# Minibinder mutations against a bacterial PPOX class F420-dependent oxidoreductase

Target sequence: MPKAEGGSYGAPLHFTYGRNESGVTMPSRRNMIAMTDEEAKEFIETGWTLQVASNGNNGFPHLVAMWYGVIDDKIHFTTYAKAQKVLNLKRDPRITVMLESGVEYSKIKGLVIEGEADVIENDPQLVMAVQDATGEKRNPNAQGRSTTPMDDEQRIRQASKRAVVRINPTRVYSWDHNKLGGVY

Starting binder sequence: MKEKDKKLFERVLSQLEPEDAKVIREAVDNVLEKKKAGTVTQEDIDVLKSVLNILTDEHPPLWRIVMNS

Every structure and binding outcome described here is computed, not measured.

## The Met150 and Gln158 patch

The first design makes Leu55Asp in binder helix 3. In the starting parent, Leu55 rests against target Met150 and Gln158, and its backbone hydrogen bonds to target Arg162. Were the binder to take on this mutation, the predicted result would be a large loss of binding. The variant cannot be placed reliably on the target, plausibly because a short, charged side chain is a poor substitute for leucine beside methionine.

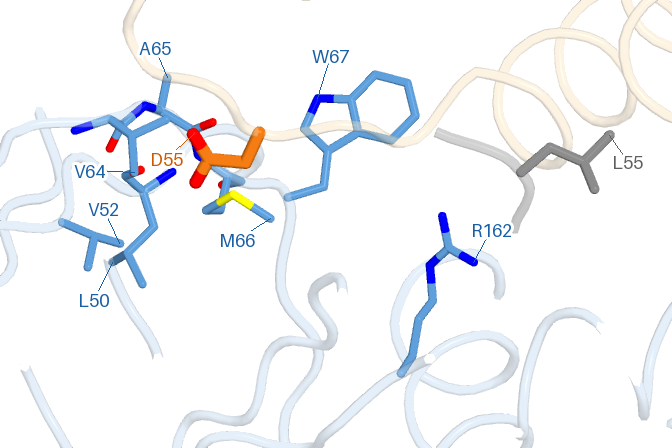
Leu55Asp laid onto the parent's pose near target Met66, Trp67 and Arg162, with the old side chain gray, the new one orange and target residues blue. Dashes in these pictures mark polar contacts in a single prediction; some don't hold up in repeat predictions, and the text doesn't count them.

Leu55Ala trims the same leucine to a methyl group. Owing to this mutation, the modelled complex weakens sharply, again with no dependable placement. Alanine adds no charge, so losing nonpolar bulk against target Met150 seems enough to do the damage.

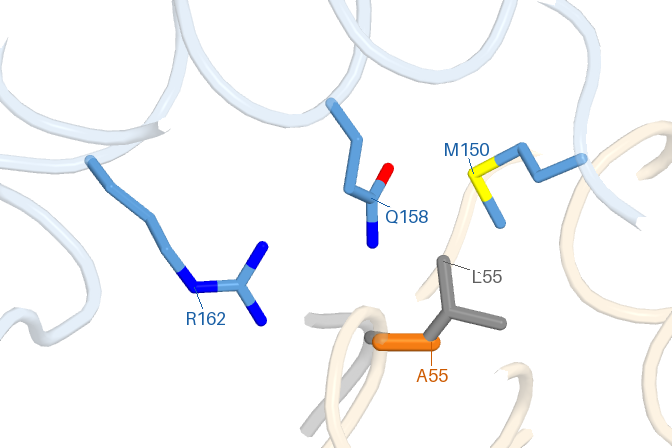
Leu55Ala with target Met150, Gln158 and Arg162.

## Around Trp67 and Asn139

Trp63Phe shrinks an aromatic residue in binder helix 4 that leans on target Trp67. The prediction suggests better binding, and this design becomes the parent. Phe63 still meets Trp67, while binder Asn53 loses its hydrogen bond to the backbone of target Gln131. The smaller ring may fit more easily, but the contacts do not explain the gain.

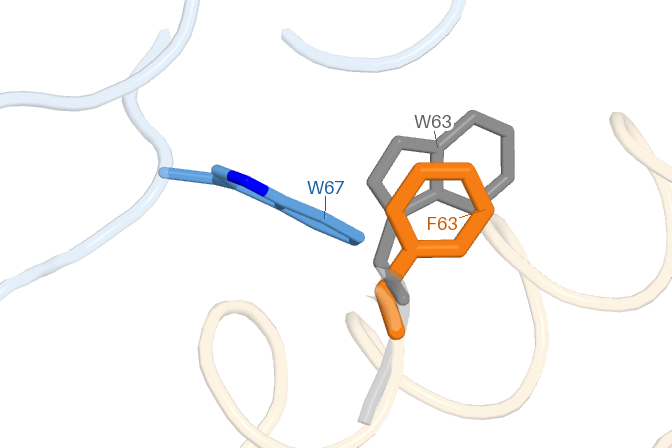
Trp63Phe with target Trp67.

Gln42Asn shortens a residue in binder helix 3 that only grazes target Asn139. Its computed effect on binding is negligible, and the parent stays. Asn42 makes no lasting contact with the target, so the original touch probably contributes little.

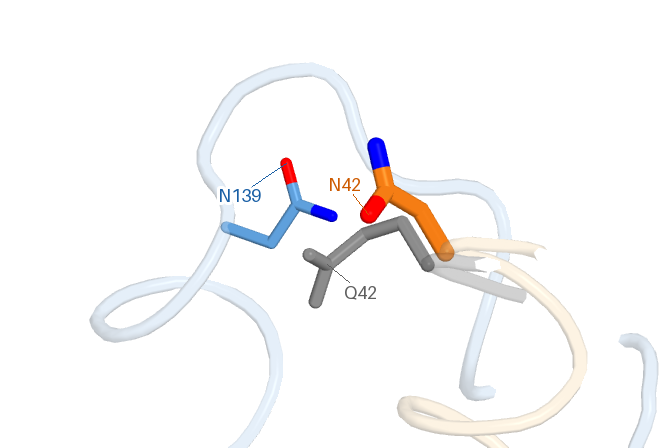
Gln42Asn with target Asn139.

## The stretch from Asn139 to Arg162

Val23Phe+Leu55Phe enlarges two binder residues that touch target Met150: Val23 in helix 2, and Leu55, which also meets target Gln158 and Arg162. Were the binder to take on both, little change in binding would be expected, and neither is kept.

Phe23 reaches target Pro149, Met150 and Gln154. Phe55 holds Met150 and Gln158 but drops the backbone bond to Arg162. Elsewhere, binder Glu17 and Glu19 lose their salt bridges to target Lys161 and Arg157, respectively. Added packing may offset the lost polar contacts, though the two mutations cannot be judged separately.

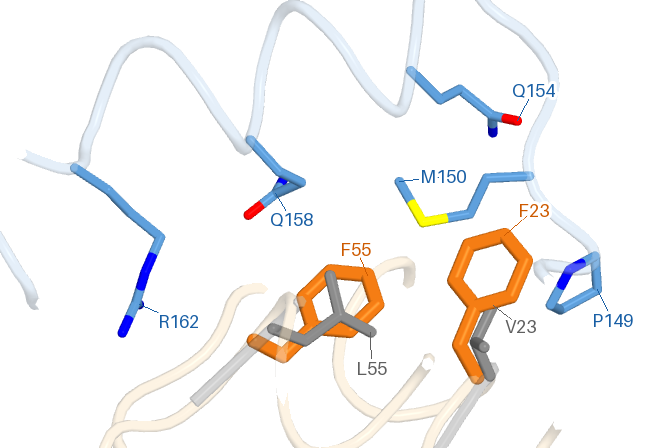
Val23Phe+Leu55Phe with target Pro149, Met150, Gln154, Gln158 and Arg162.

Asp46Gln removes a charge from binder helix 3, where the aspartate touches and hydrogen bonds to target Asn139. With this mutation, the modelled complex holds about as before, and the parent is retained. Gln46 touches Asn139 without the hydrogen bond, suggesting that this bond is dispensable.

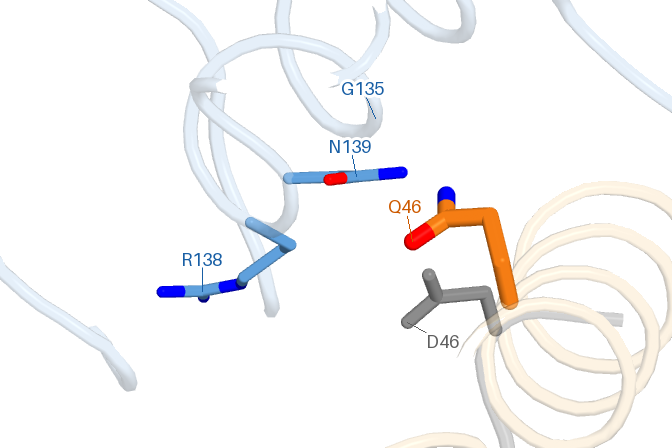
Asp46Gln with target Gly135, Arg138 and Asn139.

Val23Leu lengthens the binder's helix 2 contact with target Met150. Modelling suggests essentially unchanged binding, so valine stays. Leu23 meets the same methionine, and its extra carbon finds no new partner.

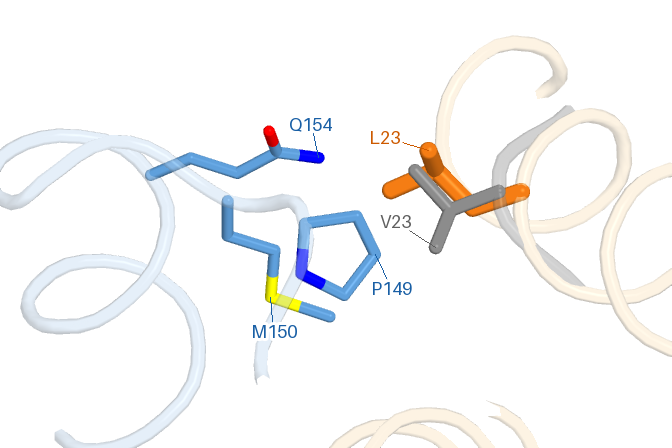
Val23Leu with target Pro149, Met150 and Gln154.

Leu55Lys puts a positive charge where the binder's leucine lies against target Met150 and Gln158. The predicted effect on binding is strongly unfavorable. No reliable bound arrangement emerges. Lysine has the length that alanine lacks, but its charged tip probably suits neither the methionine nor nearby target Arg162.

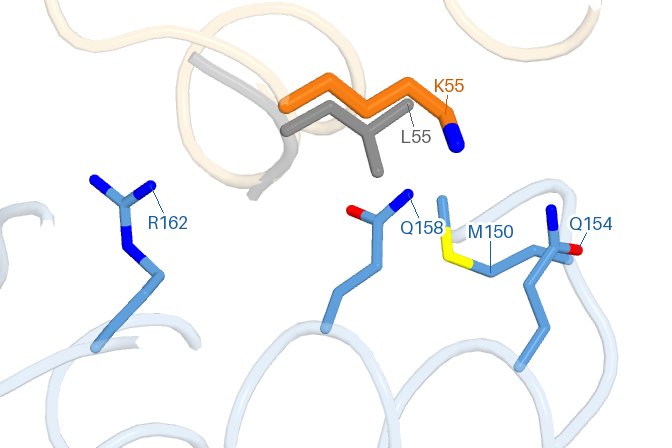
Leu55Lys with target Met150, Gln154, Gln158 and Arg162.

Leu55Asp replaces that leucine again, now in the parent carrying Phe63. Were this binder to adopt it, the expected result would be a severe loss of binding, and its position on the target is again uncertain. With alanine and both charges rejected, and phenylalanine tolerated in a double mutant, position 55 appears to need a large hydrophobic side chain.

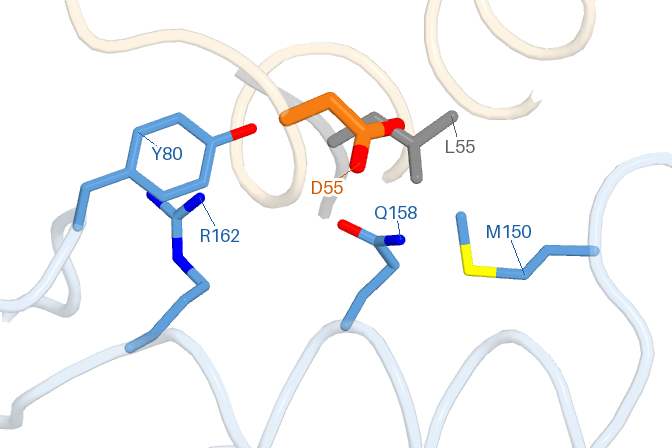
Leu55Asp with target Tyr80, Met150, Gln158 and Arg162.

## The polar site at Thr79 and Lys85

Asp57Thr alters the binder loop between helices 3 and 4. Asp57 hydrogen bonds to target Thr79 and the backbone of Tyr80, and forms salt bridges with target Lys85 and Arg162. Owing to the mutation, the predicted complex weakens greatly.

Thr57 touches Thr79 and Arg162 but makes none of those polar bonds. Two other hydrogen bonds also go, from the binder's Leu55 backbone to Arg162 and from binder His59 to the target's Trp67 backbone. A neutral, branched side chain apparently cannot replace a carboxylate held between two positive groups.

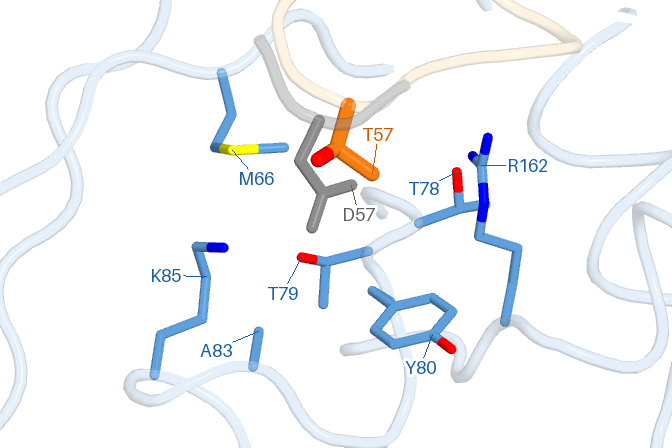
Asp57Thr with target Thr79, Tyr80, Lys85 and Arg162.

Asp57Asn keeps the shape of that salt-bridging aspartate but removes its charge. The calculation suggests poorer binding, though less drastically than with threonine, and Asp57 stays. Asn57 preserves the bond to the target's Tyr80 backbone while losing both salt bridges and the hydrogen bond to target Thr79. Shape seems to rescue part of the network, with the rest requiring the carboxylate.

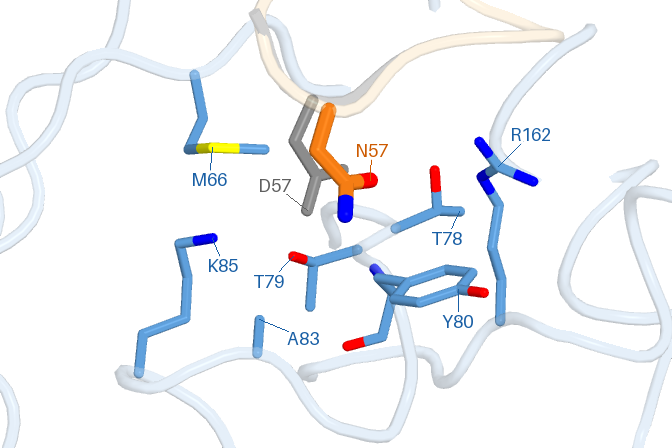
Asp57Asn with target Thr79, Tyr80, Lys85 and Arg162.

## The Trp67 and Arg138 face

Lys49Phe+His59Gly changes two binder residues beside target Trp67. Lys49, in helix 3, touches Trp67 and target Arg138. His59, in helix 4, lies against target Met66 and Trp67 and hydrogen bonds to the latter's backbone. The pair's computed effect on binding is favorable, and both mutations join Phe63 in the new parent.

Phe49 contacts target Trp67, Thr134 and Arg138, while Gly59 only brushes Trp67. Binder Leu52 now reaches Trp67, binder Asp57 reaches Met66, and binder Asn53 regains its bond to the target's Gln131 backbone. The backbones of binder Ile54 and Leu55 lose their bonds to target Arg162. An aromatic ring may suit tryptophan and arginine neighbors better than a positive lysine does, and glycine may let the binder settle closer, but neither mutation is tested alone.

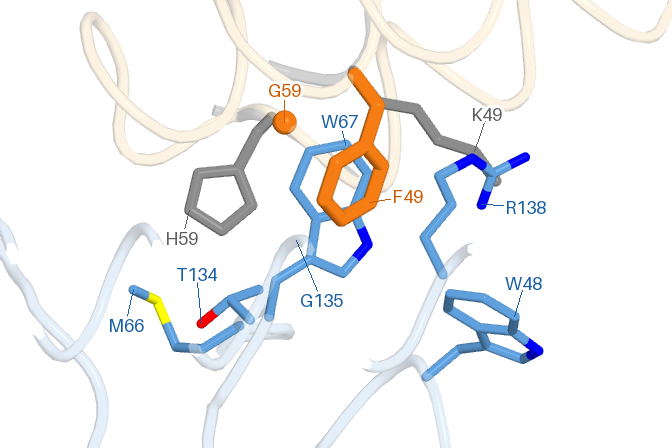
Lys49Phe+His59Gly with target Met66, Trp67, Thr134 and Arg138.

## The margins of the interface

Ile24Leu changes a residue in binder helix 2 that has no persistent target contact. Were the binder to take it on, predicted binding would stay about the same, and it is not carried forward. Leu24 also stays clear of the target, which likely explains the result, although binder Asp46 gains a hydrogen bond to target Asn139.

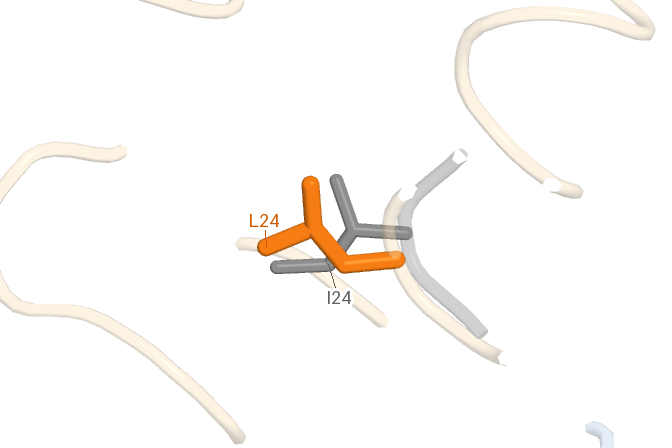
Ile24Leu, with no target residue close enough to draw.

Glu17Asp+Asp46Asn shortens a binder loop residue that skims target Lys161 and neutralizes Asp46, which in this parent forms a salt bridge with target Arg138. With both mutations, the modelled complex remains about as strong, and the parent stands. Asp17 forms salt bridges with target Arg157 and Lys161, while Asn46 gives up Arg138 and touches target Asn139. The changes may cancel, or both may matter little.

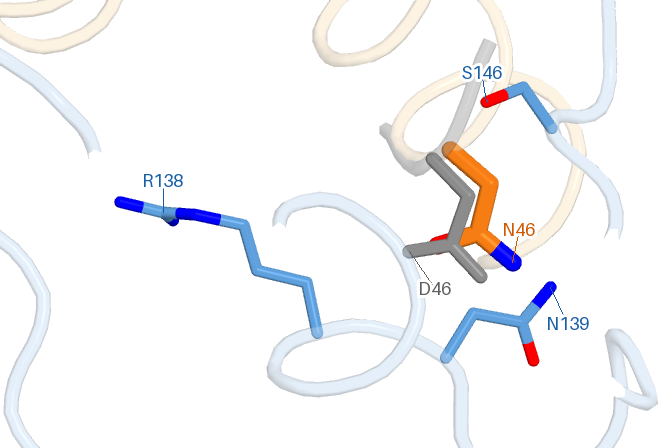
Asp46Asn with target Arg138, Asn139 and Ser146.

Lys7Glu+Asp46Phe reverses a charge in binder helix 1, out of regular contact with the target, and replaces the aspartate paired with target Arg138. The prediction suggests roughly unchanged binding, so neither is kept. Glu7 finds no target partner, while Phe46 spreads over target Gly135, Arg138, Asn139 and Thr147. This largely polar surface may offer a hydrophobic ring little reward despite the broader contact.

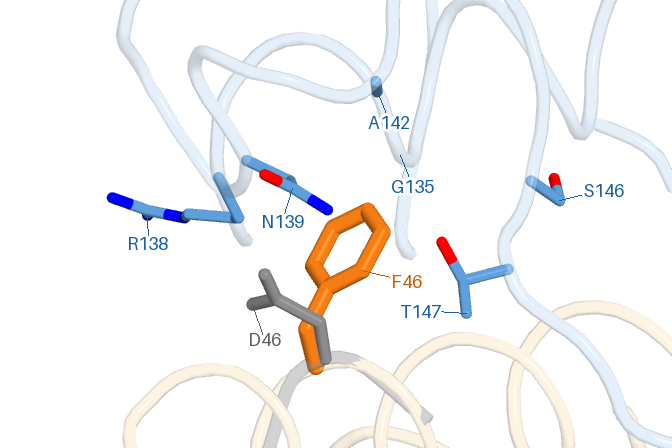
Asp46Phe with target Gly135, Arg138, Asn139 and Thr147.

## Beside Gln131 and Thr134

Asn53Phe replaces a residue in binder helix 3 that sits against target Trp67 and Thr134 and hydrogen bonds to the target's Gln131 backbone. Its predicted effect on binding is unfavorable. Phe53 touches all three but cannot make the hydrogen bond. Binder Ile54 also loses target Arg155, and binder Asp57 loses target Met66. Since the Trp63Phe design improves without that hydrogen bond, the ring's bulk disturbing its neighbors may be the larger problem.

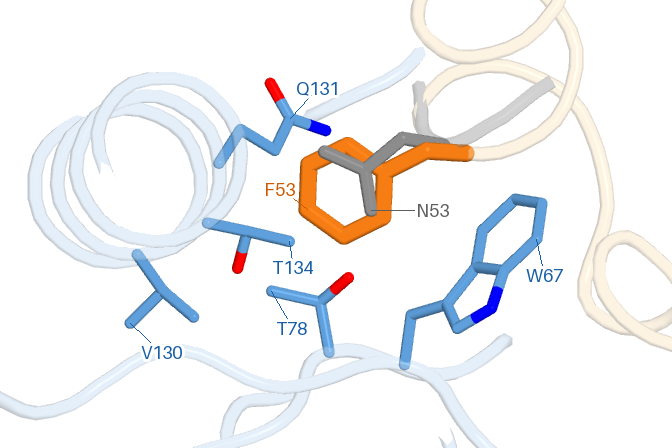
Asn53Phe with target Trp67, Gln131 and Thr134.

## The whole interface

The best design carries Lys49Phe+His59Gly+Trp63Phe and is predicted to bind far better than the starting binder, with a confidently modelled interface.

Final binder sequence: MKEKDKKLFERVLSQLEPEDAKVIREAVDNVLEKKKAGTVTQEDIDVLFSVLNILTDEGPPLFRIVMNS

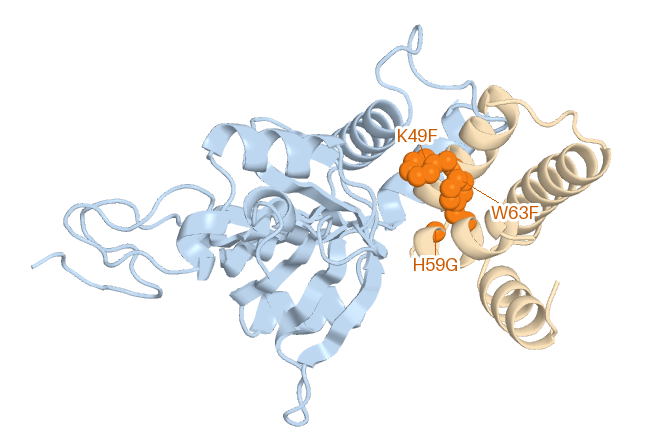
The final complex, with the target pale blue, the binder pale orange and side chains that differ from the start as orange spheres.

The predictions favor two anchors on the binder: a large hydrophobic residue at 55 against target Met150 and Gln158, and aspartate at 57 to engage target Thr79, Tyr80, Lys85 and Arg162. Around target Trp67, they favor binder Phe63, Phe49 together with Gly59, and the compact, polar Asn53. Binder Asp20, Ile54 and Pro60 also line the modelled interface, but their preferences are untested.

The predictions argue against a charged or very small side chain at binder position 55, a neutral replacement at 57 and a bulky ring at 53. The mutations tried at binder positions 7, 17, 23, 24, 42 and 46, some only in pairs, leave computed binding about the same, even where they add contacts.